# Designing a nanobody against the molybdopterin synthase catalytic subunit

The nanobody covers a patch of the molybdopterin synthase catalytic subunit where two helical stretches lie beside strands and loops, presenting methionines, aromatic rings and several charged side chains. Nothing here has been tested at the bench: the structures and all effects on binding are computed.

Target sequence: MPRIHVQVQTEPFDPTHESTLLLAGHPDVGAMASFVGLVRGDGGLCSMELEHYPGMTESMMTRIAESAVSRFGLLGCTIIHRVGRLTVGAPIVLVLCTAAHRGTAFAAVEFVMDWLKSRAPFWKKEEFSDGRIQWVQPREQDAHSLQRWEDGQGDSPGIASPSSPAPPSKAE

Starting nanobody: EVQLVESGGGQVETGGSLRLSCQASGSISSLYNLAWFRQRPGKEREFVATIIRGFEENTYGSSVKGRFTISRDNAKSTVYLQMNSLKPEDTAVYYCYAQEIGSRSWGQGTQVTVSS

Predicted starting complex, target first:
Amino acid sequence: MPRIHVQVQTEPFDPTHESTLLLAGHPDVGAMASFVGLVRGDGGLCSMELEHYPGMTESMMTRIAESAVSRFGLLGCTIIHRVGRLTVGAPIVLVLCTAAHRGTAFAAVEFVMDWLKSRAPFWKKEEFSDGRIQWVQPREQDAHSLQRWEDGQGDSPGIASPSSPAPPSKAE
Amino acid sequence: EVQLVESGGGQVETGGSLRLSCQASGSISSLYNLAWFRQRPGKEREFVATIIRGFEENTYGSSVKGRFTISRDNAKSTVYLQMNSLKPEDTAVYYCYAQEIGSRSWGQGTQVTVSS
Repeated sequence: MPRIHVQVQTEPFDPTHESTLLLAGHPDVGAMASFVGLVRGDGGLCSMELEHYPGMTESMMTRIAESAVSRFGLLGCTIIHRVGRLTVGAPIVLVLCTAAHRGTAFAAVEFVMDWLKSRAPFWKKEEFSDGRIQWVQPREQDAHSLQRWEDGQGDSPGIASPSSPAPPSKAE
Repeated sequence: EVQLVESGGGQVETGGSLRLSCQASGSISSLYNLAWFRQRPGKEREFVATIIRGFEENTYGSSVKGRFTISRDNAKSTVYLQMNSLKPEDTAVYYCYAQEIGSRSWGQGTQVTVSS
């Protein structure tokens, strides 16, 4: 049975420990892919404060993991995301995907991250060395990245996506 | 930024039903997340139910699963919460929530009171 673990926490996570837990008792895993997101120090950034909505955030992360398992035939999927105050260089998110084959594992990690960045309700306030504070705007790049998983896959929530050669899908 | 207005709250006996409505100021078909939260007396605001764009199945808080149903009507720009088998513990102010790129919106809330 596929193993799913989803967590939102303030404390640091341990990727080695989480990998060990995900692999235990699964001799049919041929590959594990991982992603660790870090707080970058661009432009004088000192720290960030991450907020979320308990219950909703975990539910969305679980749905994303379930979708990844179904779409890619994963054997396991772990998503851990931190919240609260994080300083430059701190790990912020861990995604692990296990599968029979490496290509599948890599694609799944990318899929999970694209959905997390676009849909998960994490709200970020950045603090800079000069004392400036700003709320981070969602990037058009994040919305664009998600598009590749919606078109032609049969997973679109509505019918808003245009069809490429046939008449466009009707908007919802 | 979309504006949200809840209605349909009121007083009901244990075991009864209510349907909450949330009218949006604009189209809801393109919004990323639509949700209901509630704040029980003396408690923090807590998650009740959500519709997430991109997923067929809605999700629910464990205390309401099987009793509450979230739905939407895009033509009316309205989100609903059908609440069945109500319990005194469901007494709360219920808030509508919507999320789009770069913003989030909350309604002002509607009171639900479930009497013994």

Residues are numbered sequentially along each chain, without an antibody numbering scheme. Every substitution is in the nanobody, and each trial is made on the running best, initially the starting design.

1. The binder's Arg104, in CDR3, forms a salt bridge with the target's Glu51, hydrogen-bonds to its Tyr53, and lies against both Tyr53 and Trp123. What does R104W do? It is predicted to be strongly deleterious and is dropped. No reliable binding arrangement emerges. Tryptophan offers a broad ring but no charge, so the lost salt bridge and added bulk are both plausible causes.

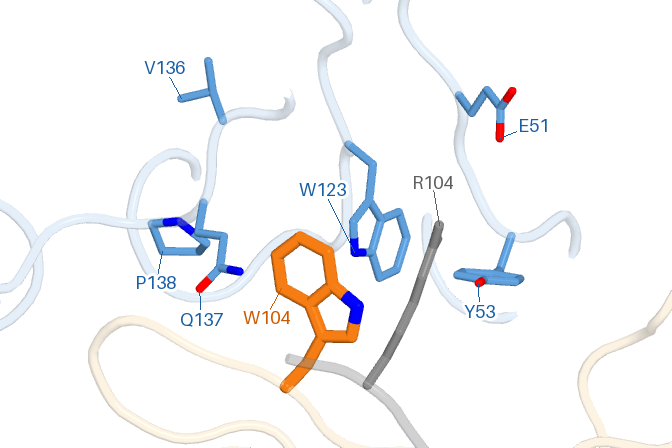
R104W beside the target's Glu51, Tyr53 and Trp123, with the old side chain gray, the new one orange and target residues blue. Each close-up shows one of several predicted models, with close polar atoms joined by dashes; the text follows the consensus of the predictions, so the two can differ.

2. The binder's Leu34 (CDR1) and Glu56 (CDR2) make no lasting contact, while Gln99 (CDR3) rests on the target's Trp123. How do L34I, E56D and Q99R fare together? The variant ranks far lower and is discarded. Its placement is uncertain. Only Gln99 was in steady contact, making Q99R a suspect, though the others could alter loop shape.

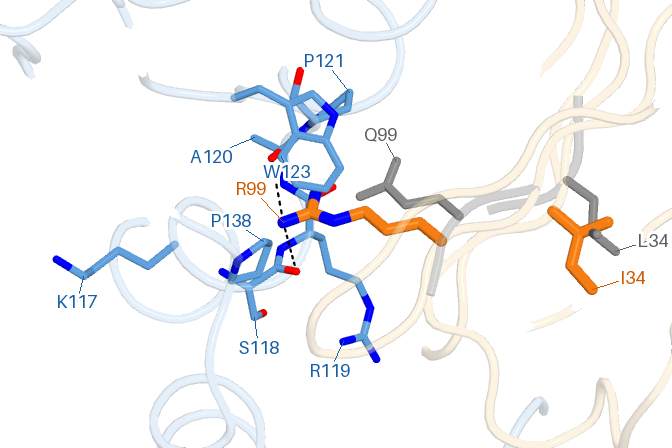
Q99R and L34I near the target's Arg119, Pro121 and Trp123.

3. In CDR1, Tyr32 leans on the target's Arg119; in CDR2, Glu57 holds the target's Arg63 through a salt bridge and a backbone hydrogen bond. What follows from Y32Q with E57W? Binding is predicted to tighten, giving a new running best. Gln32 still meets Arg119, and Trp57 lies against Arg63. The binder's Ile52 gains contact with Arg119, while its Phe55 loses Arg63. An indole against arginine may compensate for the lost charge pair, but neither substitution is tested alone.

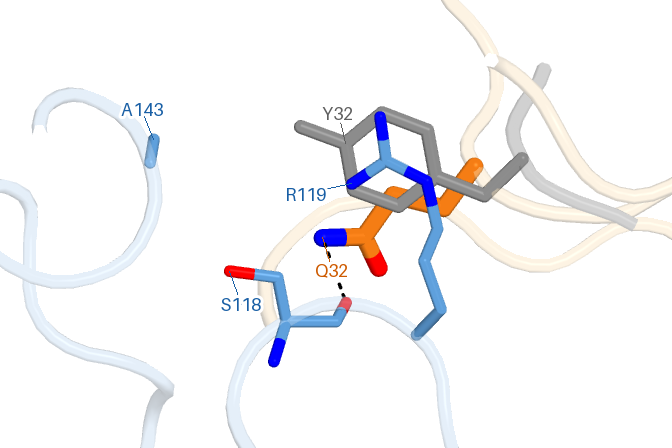
Y32Q near the target's Ser118 and Arg119.

4. The binder's Glu56 now just grazes the target's Ser156. What is the effect of E56P? It is predicted to be beneficial and is kept. The nanobody shifts, bringing Pro56 against the target's Trp115. Binder residues Thr50 and Ile52 pick up Met56 and Pro121, respectively, and the backbone of Gly54 hydrogen-bonds to Arg119. The binder's Gln32 and Asn33 let go of Arg119, and its Arg53 no longer crowds that like charge. Proline probably stiffens CDR2 while offering the tryptophan a compact nonpolar ring.

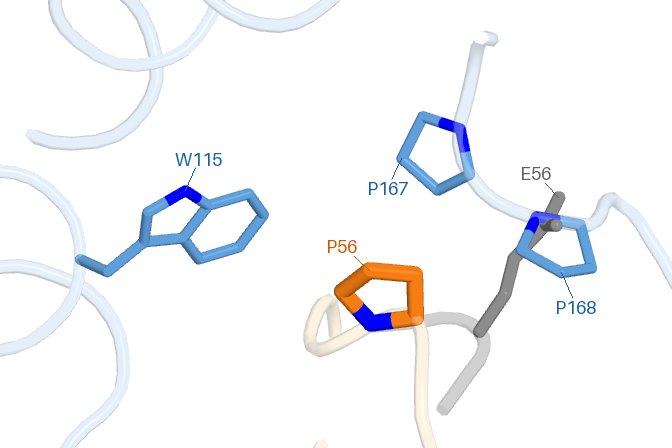
E56P with the target's Trp115, Pro167 and Pro168, the old binder laid onto the new pose.

5. Besides Gly54, with its backbone bond to the target's Arg119, the binder has Gly102 in CDR3, brushing the target's Trp123 and Trp135. How do G54S and G102Q compare? The pair ranks lower and is set aside. Ser54 keeps the bond and adds contact with Arg119, Gln102 reaches Trp135, and the backbone of the binder's Ile101 bonds to Trp123. These gains do not explain the result; perhaps one loop needs glycine's conformational freedom.

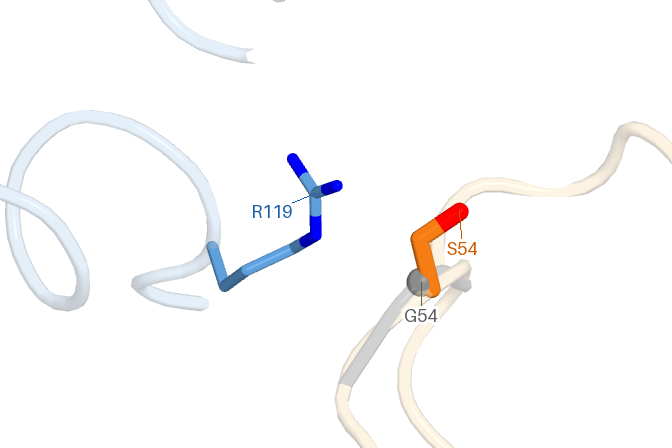
G54S next to the target's Arg119.

6. The binder's Asn33 (CDR1) touches the target's Met56, Glu100 (CDR3) skims Trp123, and Arg104 pairs with Glu51 beside Tyr53 and Trp123. What happens with N33H, E100Q and R104F? They are predicted to diminish binding sharply and are rejected. The complex cannot be modelled with confidence. Another uncharged ring at 104 echoes trial 1, although the other substitutions may contribute.

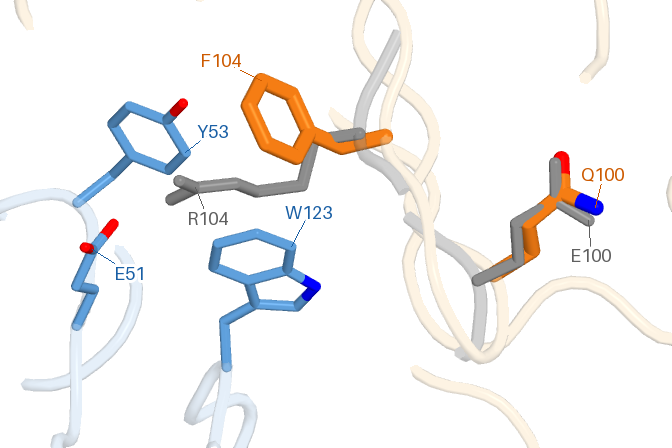
R104F and E100Q by the target's Glu51, Tyr53 and Trp123, the variant laid onto the earlier design's pose.

7. Ala35 in CDR1 lightly touches the target's Met56, Gly102 lightly touches Trp123 and Trp135, and Arg104 bridges to Glu51. Where does the combination A35V, G102F and R104W rank? Far lower, so the running best stands. No dependable pose is found. R104W was damaging alone and could account for this, leaving the other two unjudged.

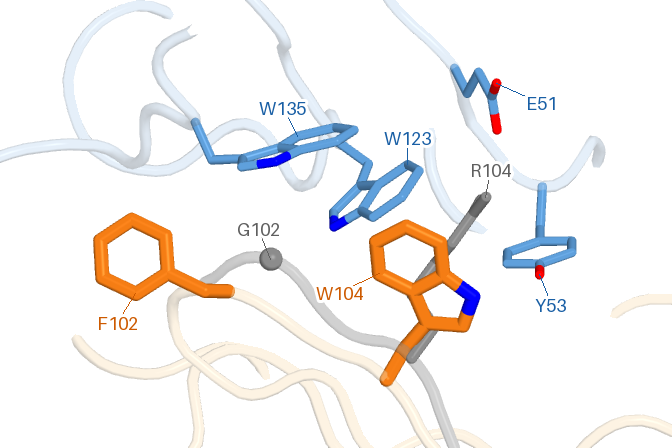
R104W and G102F among the target's Glu51, Tyr53, Trp123 and Trp135, the variant laid onto the earlier design's pose.

8. The binder's Gly54 bonds to the target's Arg119, Trp57 covers Arg63 and Ser67, and Arg104 pairs with Glu51. What comes of G54D, W57H and R104K? This variant is predicted to bind much more weakly and is dropped. Its position on the target is unresolved. Lysine preserves the charge, but the lost guanidinium group, the smaller ring at 57 or the lost glycine could each matter.

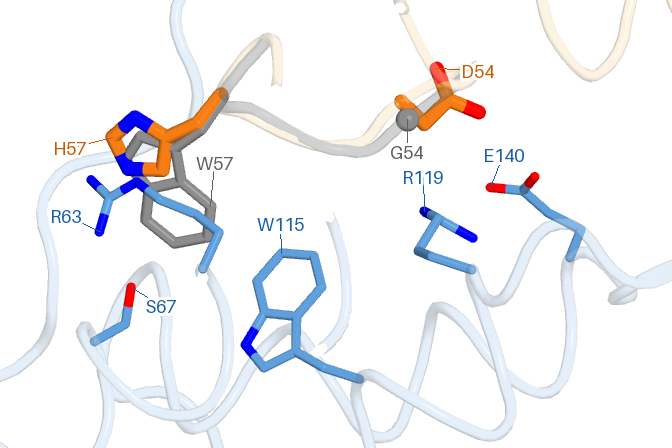
W57H and G54D near the target's Arg63, Ser67 and Arg119, the variant laid onto the earlier design's pose.

9. Asn33 sits against the target's Met56; in CDR3, Ile101 contacts the target's Gln137 and Ser103 grazes Trp123. What do N33L, I101A and S103M do? Together they are predicted to boost binding, and all are carried forward. Leu33 spans the target's Met56 and Pro121, whereas Ala101 and Met103 make only glancing contacts. Leucine's fit between two nonpolar side chains is a likely explanation, though it is not isolated.

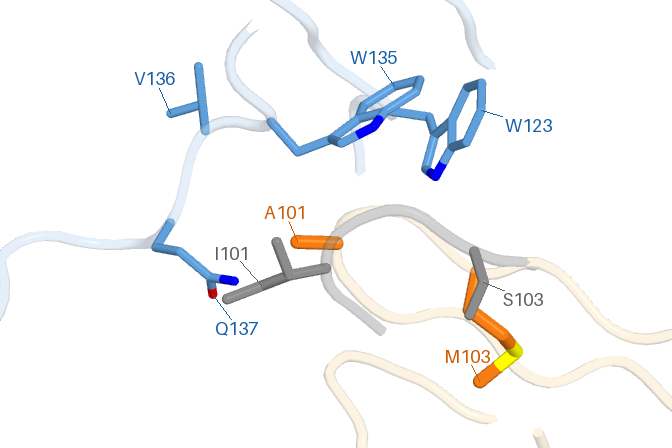
I101A and S103M near the target's Trp123, Trp135 and Gln137.

10. The binder's Pro56 rests on the target's Trp115. How does P56Y fare? It ranks far lower, and proline stays. The model settles on no trustworthy arrangement. Tyrosine could in principle stack with tryptophan, so the result suggests that proline's compactness or backbone constraint matters more than ring area.

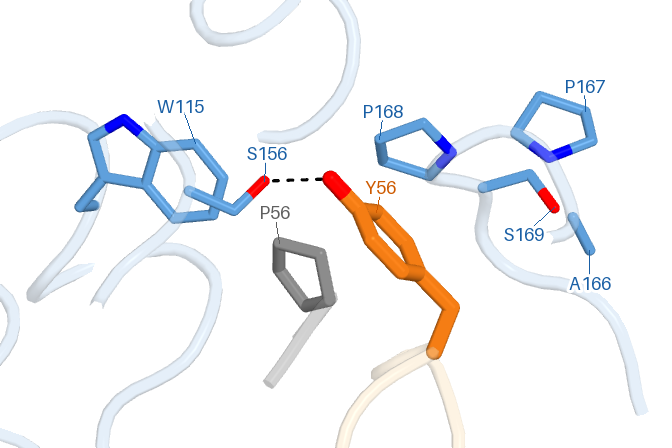
P56Y near the target's Trp115, Pro167 and Pro168.

11. With Leu33 on the target's Met56 and Pro121, and Pro56 on its Trp115, what is the effect of L33N plus P56D? The pair is predicted to be strongly deleterious and is discarded. The nanobody shifts: Asn33 touches Met56 and Met60 and bonds to the backbone of Arg119, but Asp56 finds no steady partner. The binder's Gly54 loses its bond to Arg119, and its Arg53 again approaches that like charge. Much of trial 4's rearrangement is undone, which points toward the missing proline.

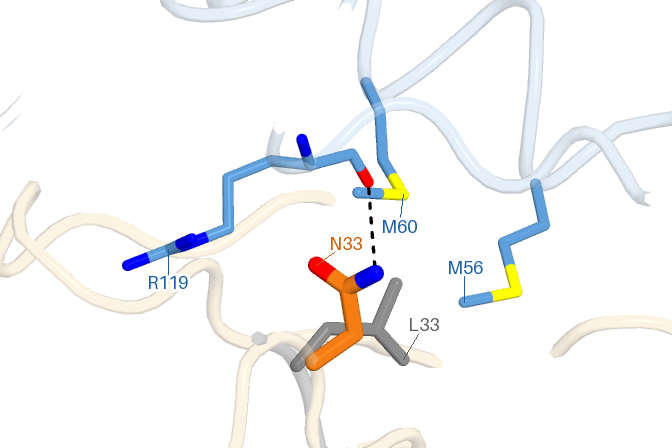
L33N with the target's Met56, Met60 and Arg119, the old binder laid onto the new pose.

12. Starting from those same Leu33 and Pro56 contacts, what about L33R with P56A? Predicted binding is much weaker, and neither is kept. No convincing complex results. Arginine would put a charge in a nonpolar spot near the target's Arg119, and alanine, though small, lacks proline's constraint; either could be responsible.

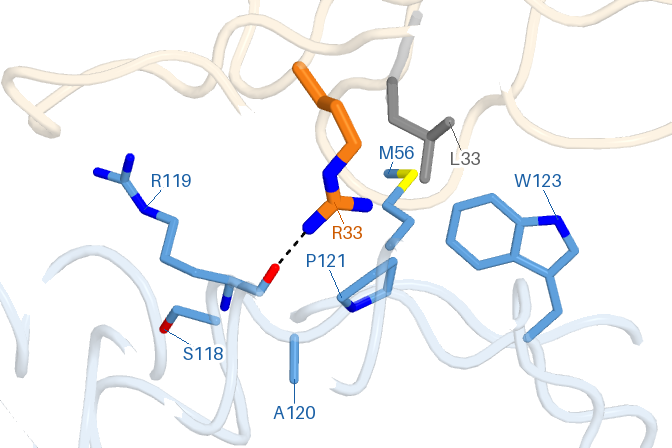
L33R near the target's Met56, Arg119 and Pro121.

13. The backbones of Arg53 and Gly54 in CDR2 both bond to the target's Arg119, while Arg104 meets Glu51 and Trp123. How do R53S, G54L and R104K rank? They rank far lower and are rejected. Ser53 only grazes Arg119, but Leu54 keeps its bond, and Lys104 retains the salt bridge while touching Tyr53 and Trp123. So large a decline is hard to explain from these contacts.

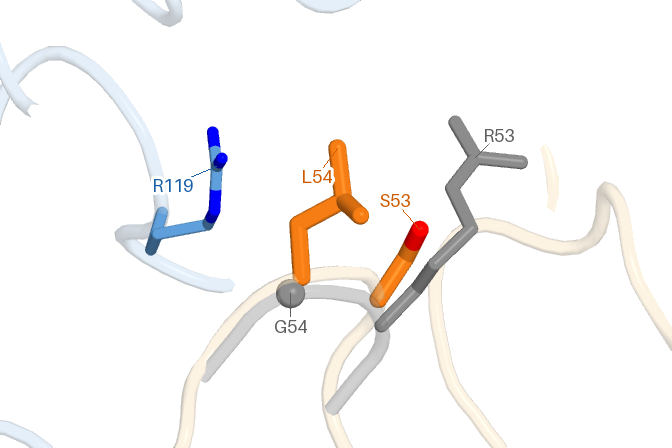
G54L and R53S beside the target's Arg119.

14. The binder's Leu34 has no steady partner, while Arg53 and Glu100 make backbone hydrogen bonds to the target's Arg119 and Trp123, respectively. What follows from L34M, R53S and E100R? The trio is predicted to be beneficial and becomes the running best. Both bonds persist, Met34 stays out of contact, and the binder's Ala101 settles against Trp135. Removing a positive charge near Arg119 may help, though that is not isolated. The result also shifts suspicion in trial 13 toward G54L or R104K.

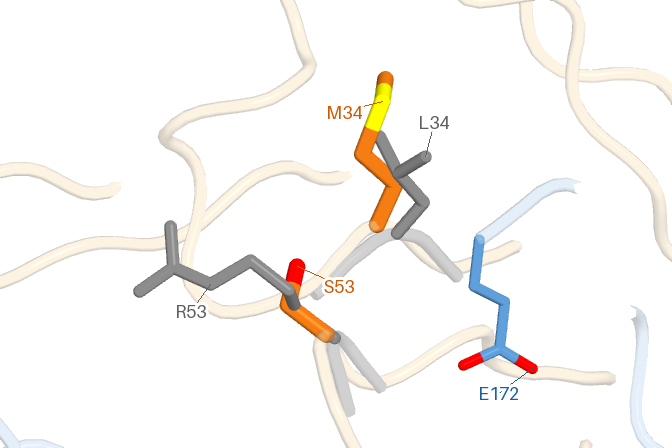
R53S and L34M, with the target's Glu172.

15. In CDR3, the backbone of Arg100 bonds to the target's Trp123, Gly102 skims Trp123 and Trp135, and Arg104 pairs with Glu51. What do R100Q, G102Y and R104A do? They are predicted to diminish binding greatly and are dropped. The pose shifts and Tyr102 reaches Trp135, but Gln100 and Ala104 make no lasting contact. The binder's Ala101 also loses Trp135 and Gln137, and its Ile52 loses Pro121. One new aromatic contact apparently cannot replace these anchors.

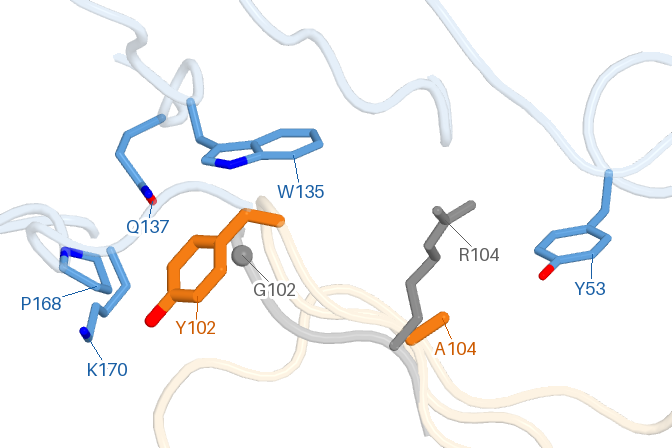
G102Y and R104A near the target's Tyr53, Trp135 and Gln137, the old binder laid onto the new pose.

16. In CDR2, Ile52 contacts the target's Met60 and Pro121; Phe55 nestles among Met60, Arg63, Ile64, Trp115 and Arg119; and Thr59 hydrogen-bonds to Ser59. How do I52V, F55R and T59F fare? The variant ranks far lower and is not kept. In a shifted pose, Arg55 forms a salt bridge with the target's Glu150 but leaves Met60, Arg63 and Ile64. Val52 loses Pro121, Phe59 makes contacts without the hydrogen bond, and Pro56 parts from Trp115. The disrupted nonpolar cluster probably outweighs the new charge pair.

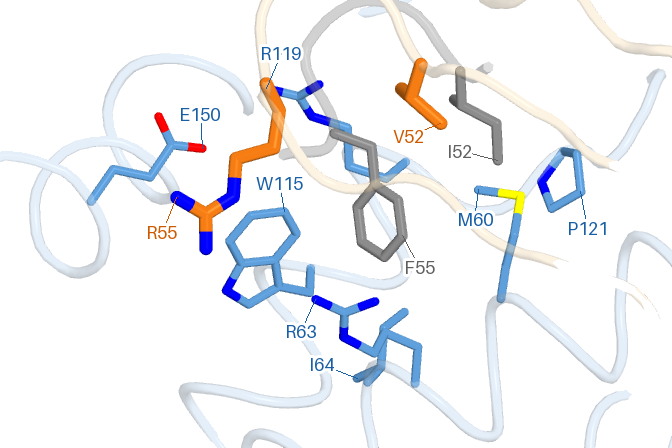
F55R and I52V among the target's Met60, Ile64, Trp115, Arg119 and Glu150.

The best design overall comes from trial 14 and carries Y32Q, N33L, L34M, R53S, E56P, E57W, E100R, I101A and S103M. It ranks far higher than the start, and its interface is predicted with confidence.

Final nanobody: EVQLVESGGGQVETGGSLRLSCQASGSISSLQLMAWFRQRPGKEREFVATIISGFPWNTYGSSVKGRFTISRDNAKSTVYLQMNSLKPEDTAVYYCYAQRAGMRSWGQGTQVTVSS

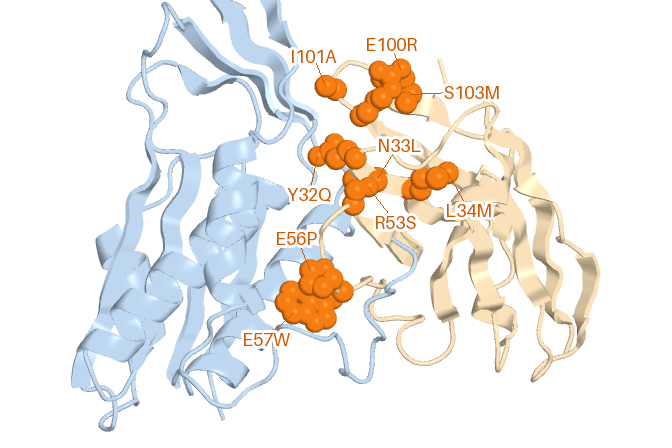
The final complex, with the target pale blue, the binder pale orange and side chains that differ from the start as orange spheres.

For this target, the predictions favor a largely nonpolar interface with a few polar anchors. The clearest preferences, each supported by a single substitution, are binder Pro56 against the target's Trp115 and binder Arg104 between the target's Glu51 and Trp123. Every variant replacing either ranks far lower, including those with lysine at 104.

Evidence from combined substitutions favors nonpolar binder residues Leu33, Ile52 and Phe55 over the target's Met56, Met60, Ile64 and Pro121, with Trp57 along its Arg63. Binder Ser53 and Gly54 offer backbone bonds to Arg119, Thr59 bonds to Ser59, and Gln99 and Arg100 engage Trp123. The framework's Phe37, Phe47 and Trp106, never varied, cover the target's Tyr53 and Met56.

The predictions argue against charges at binder positions 33, 55 and 56 and, more tentatively, against replacing Gly54 or Gly102. An added contact is no guarantee of tighter predicted binding, especially when it costs an existing anchor.